Scientist: The target is a YbhB/YbcL family Raf kinase inhibitor-like protein from an unclassified Mesorhizobium.

Its sequence is: MAFTLTSPAFQNGQPIPDRHARRGDNLSPFLEWSDPPPGTRSYVLVMEDTDAPSQASRHWVVYDIGGDRRHLAEGRSSKARTEDLPHGFNDFGNLHYDGPDLHPGYKPHTYRFRLAALGIANLPIGPEPDALVVWQAARENMLGEAELIGTYG

The starting 66-residue minibinder is: SLEEAIAGRDEYFDELQAELEVLNDKFENAKSPEDEERYRAAIYELNAIRNQFEQDFKAWLAEQQQ

Here is the predicted structure of the unmutated complex.
């Protein structure tokens, strides 16, 4: 059984709907996962633009997602609804989701949603961390990782 | 008219989004496994409808603007 990350909004490798783009409604997508590694106590989620420069690639950084969770509802990381779900700074300078931000006619970009399952309940980091701090701490405690790929553009 | 079609789509998407917000809240607060699964199924069904309509509307729009 494989640790799997999916969304009803798009199939793996397929276009992300405009409602989840920054120029659309900027809504965080509904995400669901199954079959986490045994011993999972929490999760970290990072969304990356694989075609962007490294300092401008991260769109969504969430940590200390409870180990019993199996989903994030649509809009859960949109600006007004991030209370009680710790976020790190994305590369737009925000503590929430910011979707793909490409003008029409640009070459499509590939976005990776990476969900790390951790053996600890809370990352040993300070408040309002940047994405690199979050992901480095996650890698030190990772039991497994699931991935979902979307495109936009 | 094209403008009327776009406005109708936007209104329909607003209605679907509002319905999904209600379903997401019910799903988050479900008190039984049966209710949780029922709301999840409804969320997936409504997303499938929204995705299909979006695909169909984009295809229609592209045909109008060739």

Where does it sit?

Colleague: Its helices lie across a site made mostly of loops. Helix 1 meets the target's L27, F30, H71 and A73. Helix 2 runs from the target's E32, past F30, P8 and A9, to the charged E74, R19 and D18. All structures and outcomes here are computed, with no experiment behind them.

Scientist: How would you classify the binder edits F27Q/I43V: enhancing, neutral or detrimental?

Colleague: Strongly detrimental, by prediction. In the baseline, our best design so far, binder F27 rests against target F30 and H71, and binder I43 also touches F30. A polar glutamine and a shorter valine probably thin this hydrophobic cover, though their effects can't be separated.

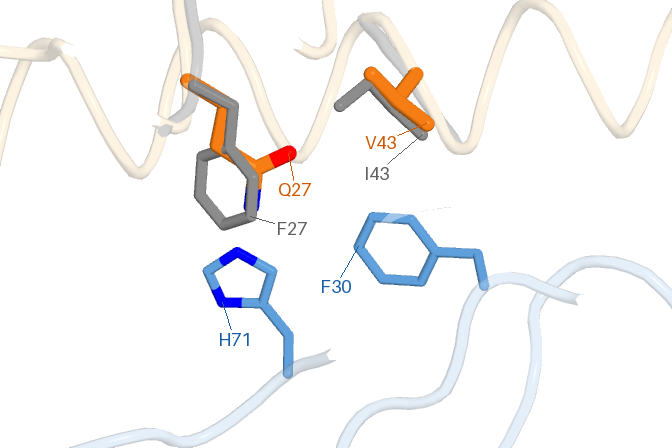
F27Q/I43V laid onto the baseline pose near target F30 and H71, with old side chains gray, new ones orange and target residues blue. Only one of the repeated predictions is pictured each time, with dashes for its possible hydrogen bonds; some don't hold up in repeat predictions, and the text doesn't count them.

Scientist: Does F27L strengthen or weaken the complex?

Colleague: It's predicted to weaken it. Leucine is still hydrophobic, so the flat ring may matter against target F30 and H71. The mutant can't be placed reliably on the target, leaving its contacts unknown.

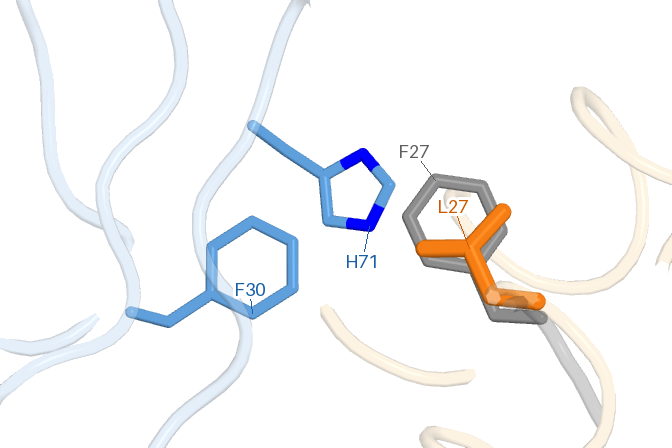
F27L beside target F30 and H71.

Scientist: What happens to binding in the E28D mutant?

Colleague: It's predicted to go down. Binder E28 lies against target H71. Aspartate keeps the charge but is a carbon shorter, which suggests that reach matters.

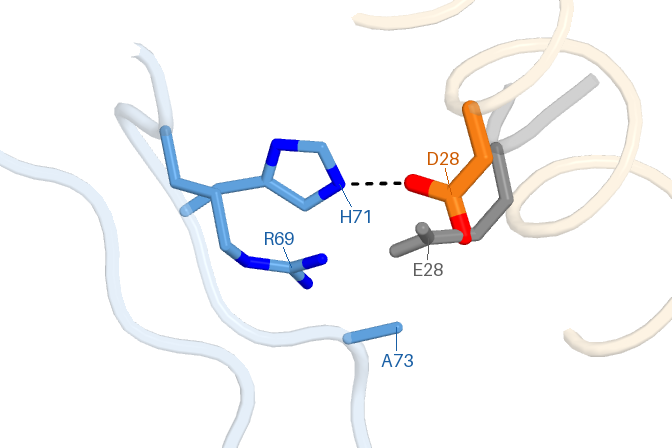
E28D near target R69, H71 and A73.

Scientist: With F27N/R50D, would the complex be more or less stable?

Colleague: Far less stable, as modelled. The binder loses its ring at 27 and the salt bridge from R50 to target E74, which aspartate might repel. Either edit could be responsible.

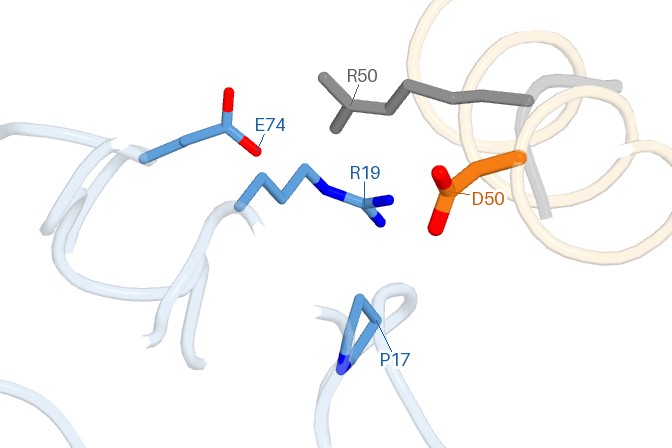
R50D laid onto the baseline pose near target P17, R19 and E74.

Scientist: True or false: N24H/N51M would boost affinity.

Colleague: False; predicted affinity goes down. Binder N24 touches target A73, while N51 hydrogen-bonds to target R19 and the backbone of P8 and A9. Methionine can't replace those bonds, but the histidine may also contribute.

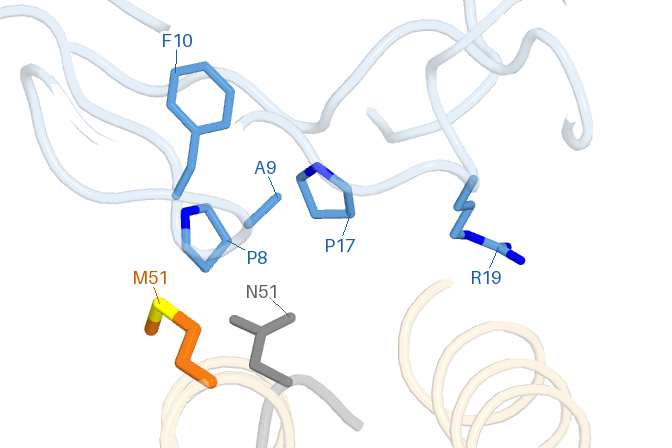
N51M among target P8, A9, F10, P17 and R19.

Scientist: Is Y44A expected to increase affinity?

Colleague: No; a large decrease is expected. Binder Y44 presses against target P8 and E32 and hydrogen-bonds to the latter. Alanine has neither the ring nor the hydroxyl for those jobs.

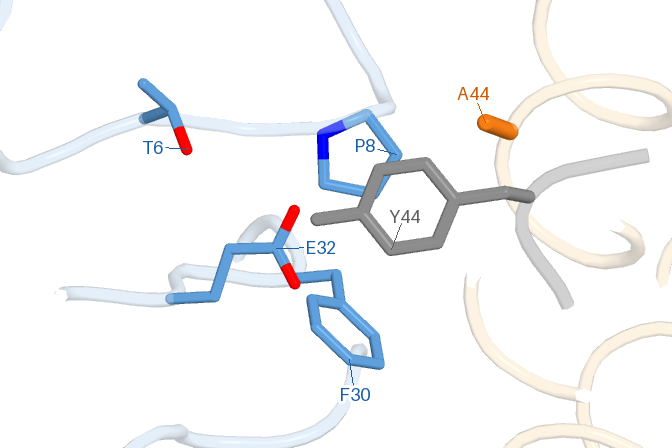
Y44A near target T6, P8, F30 and E32.

Scientist: Is E54Y enhancing, neutral or detrimental?

Colleague: Very detrimental in the prediction. Binder E54 forms a salt bridge with target R19, despite sitting near the target's acidic D18. Losing that bridge probably outweighs any relief from repulsion.

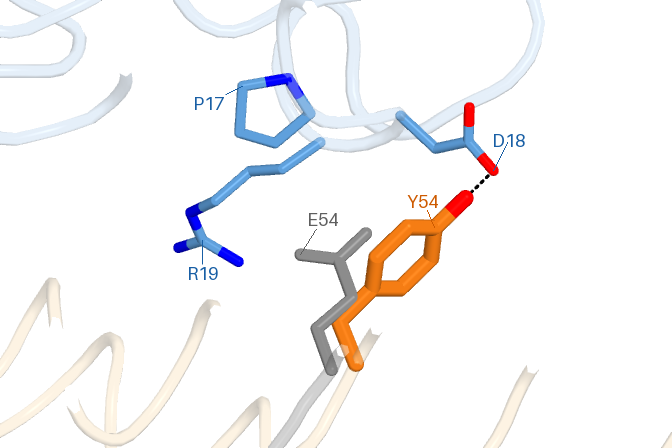
E54Y beside target P17, D18 and R19.

Scientist: Does E28L make the complex stronger or weaker?

Colleague: Much weaker, as computed. Leucine puts a branched hydrocarbon where glutamate meets target H71. Taken with E28D, this suggests the position needs both length and polarity.

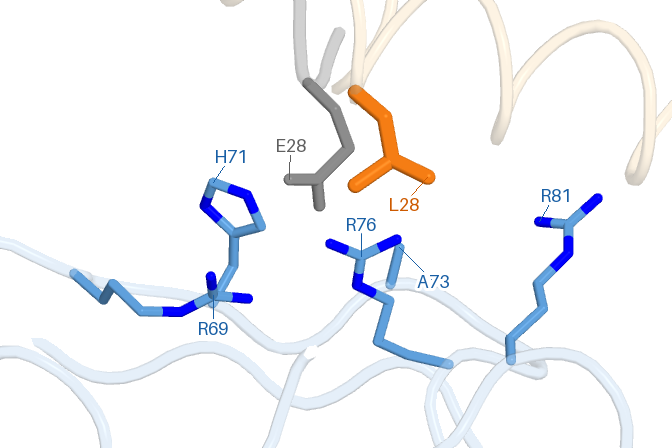
E28L among target R69, H71, A73, R76 and R81.

Scientist: What happens to binding with Y44K?

Colleague: It's expected to fall sharply. Lysine could in principle pair with target E32, but a flexible chain is probably a poor substitute for a ring against target P8. No dependable bound arrangement emerges to check that.

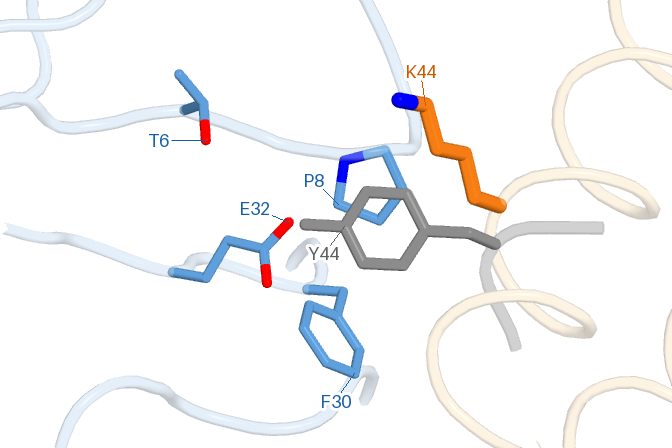
Y44K near target T6, P8, F30 and E32.

Scientist: If E54R went into the binder, would the complex gain or lose stability?

Colleague: It's predicted to lose a great deal. Arginine might suit target D18, but it also puts a positive charge by target R19, likely turning attraction into repulsion.

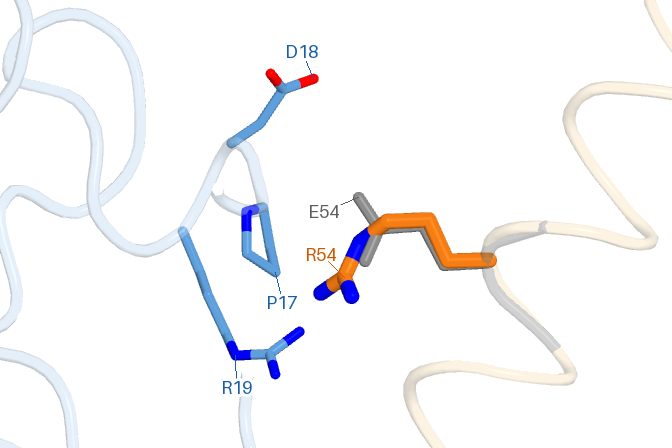
E54R laid onto the baseline pose beside target P17, D18 and R19.

Scientist: True or false: N51E/E54R would raise affinity.

Colleague: False; computed affinity drops steeply. Glutamate at binder position 51 could offer target R19 a new partner, yet it doesn't rescue E54R. Unlike asparagine, it also can't donate hydrogen bonds to the target backbone.

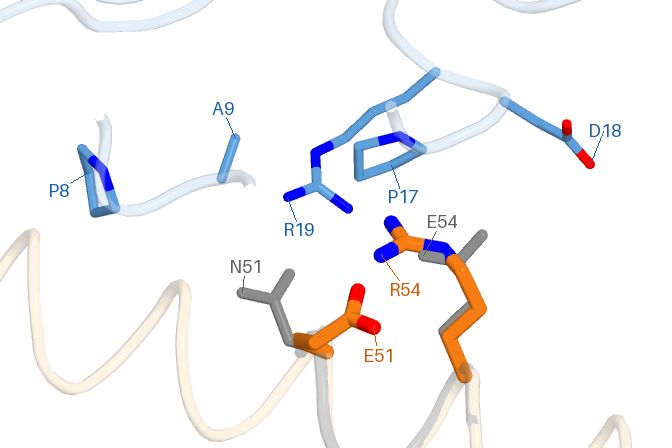
N51E/E54R laid onto the baseline pose near target P8, A9, P17, D18 and R19.

Scientist: Should we expect higher affinity from N51R?

Colleague: No; a decrease is expected. The small amide of binder N51 links the target's P8 and A9 backbone with R19. Arginine is probably too long for that role and may repel R19.

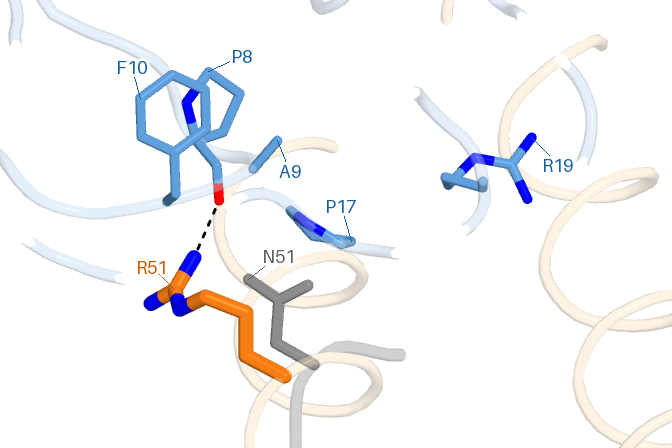
N51R among target P8, A9, F10, P17 and R19.

Scientist: How would you classify N47I/E54M?

Colleague: Detrimental, by prediction, so the starting design remains the baseline. Binder N47 touches target P8, which isoleucine could also do, but methionine at 54 can't form the salt bridge to target R19. The other edits at 54 make that the likelier cause, without proving it.

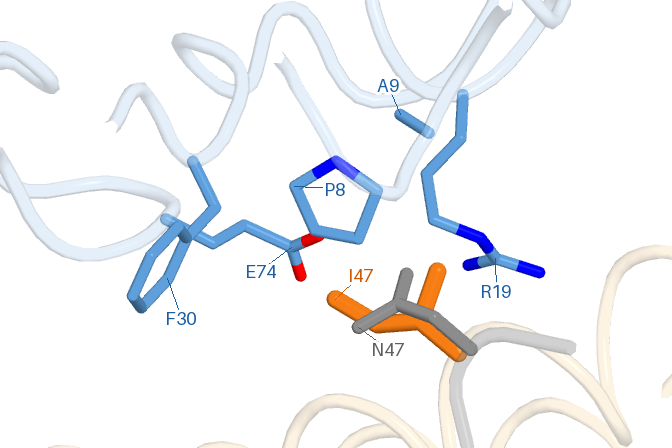
N47I near target P8, A9, R19, F30 and E74.

Scientist: Does P33E/N47I strengthen or weaken the complex?

Colleague: It's predicted to strengthen it, and both edits enter the baseline. Binder I47 keeps the contact with target P8, and Y44 now reaches target F30, although N51 loses its hydrogen bonds to target R19 and the P8 backbone. Isoleucine plausibly suits the nonpolar ring of P8 better than an amide does. Binder position 33 has no consistent target contact before or after, but replacing a proline could affect helix 2, so neither edit gets sole credit.

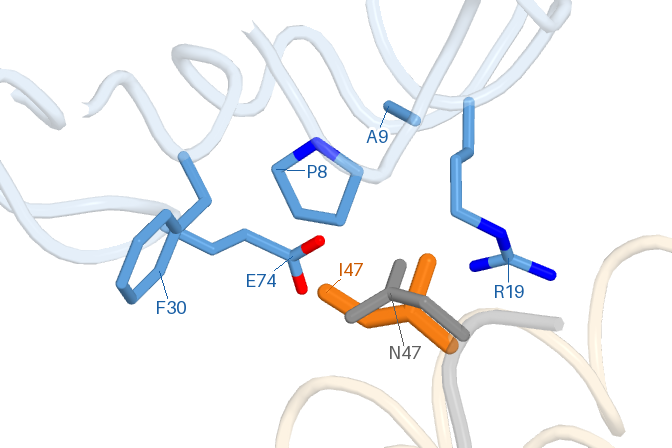
N47I with target P8, A9, R19, F30 and E74 around it.

Scientist: What happens to binding when R50Y is added?

Colleague: It's predicted to go up, and this mutant becomes the baseline. Binder R50 bridges to target E74 but lies against the like-charged target R19. Tyrosine gives up the bridge and keeps the R19 contact, presumably without the repulsion. Nearby, binder N51 regains its hydrogen bond to R19, while E54 bonds to that residue's backbone and no longer sits close to target D18. Target F30 gains contact with binder I47 and loses it with F27.

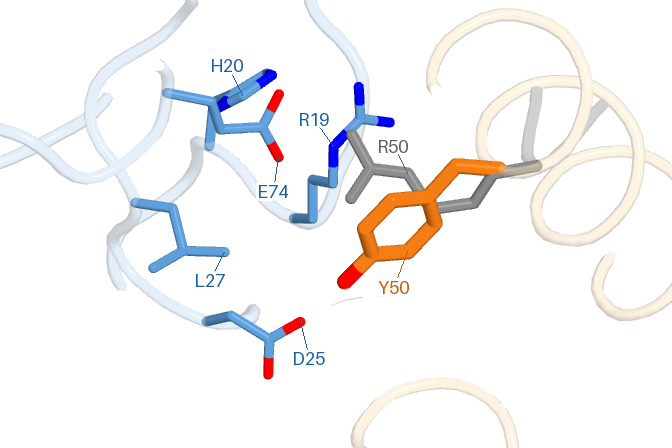
R50Y among target R19, H20, D25, L27 and E74.

Scientist: With Y44K in this baseline, would the complex be more or less stable?

Colleague: Far less stable, as modelled, so Y44 stays. Lysine does form a salt bridge with target E32, and binder E54 comes against target D18. But tyrosine's hydrogen bond to E32 and its packing against target P8 and F30 are gone. Charge pairing apparently can't make up for the ring.

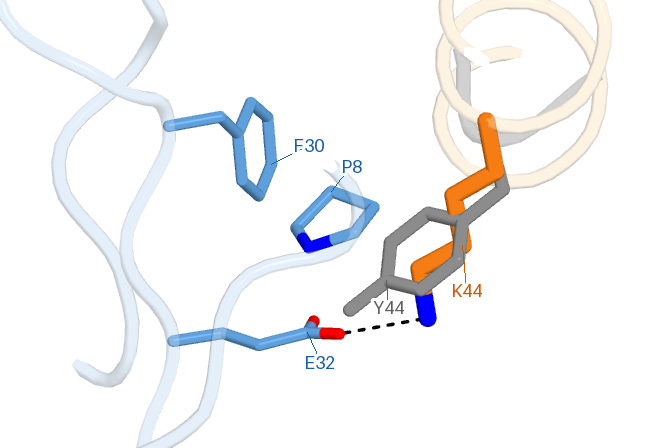
Y44K beside target P8, F30 and E32.

Scientist: True or false: N24Q would boost affinity.

Colleague: True; predicted affinity rises greatly, and the edit is kept. Binder N24 touches only target A73. Glutamine, a carbon longer, also reaches target F30 and E74 and hydrogen-bonds to the E74 backbone, so the gain plausibly comes from carrying the same amide farther. Binder D25 also gains a salt bridge with target R76, while E28 settles against target H71 and loses a bridge to target R69.

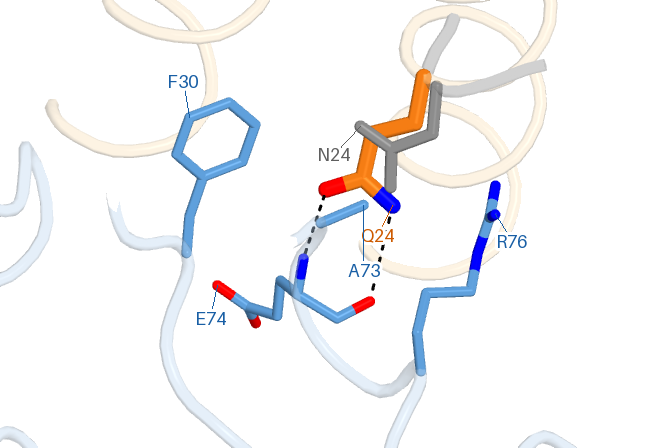
N24Q near target F30, A73, E74 and R76.

Scientist: Which design comes out best overall?

Colleague: The one carrying N24Q/P33E/N47I/R50Y. It's predicted to bind far better than the start, with a confidently modelled interface.

Its sequence is: SLEEAIAGRDEYFDELQAELEVLQDKFENAKSEEDEERYRAAIYELIAIYNQFEQDFKAWLAEQQQ

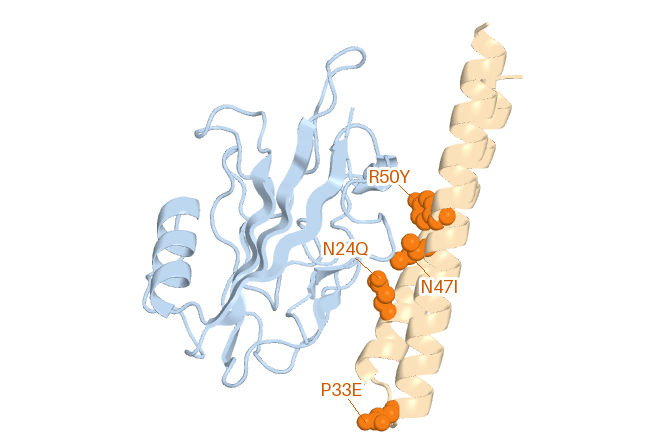
The final complex, with the target pale blue, the binder pale orange and side chains that differ from the start as orange spheres.

Scientist: What does this target want from a binder?

Colleague: The predictions favor nonpolar cover over the target's P8, A9 and F30, supplied by binder I43, I47 and Y44, and an aromatic F27 against target H71. They favor glutamine at binder position 24, long enough to reach the target's E74 backbone, and glutamate at 28, facing target H71 and R76.

Around target R19, they favor an uncharged ring at binder position 50, a small amide at 51 and glutamate at 54. Salt bridges from binder D25, R40 and K58 to target R76, E32 and D18, respectively, line the edges, though no edit tests them.

They disfavor removing the rings at binder positions 27 and 44, shortening 28 or making it hydrophobic, lengthening 51, and removing or reversing the negative charge at 54.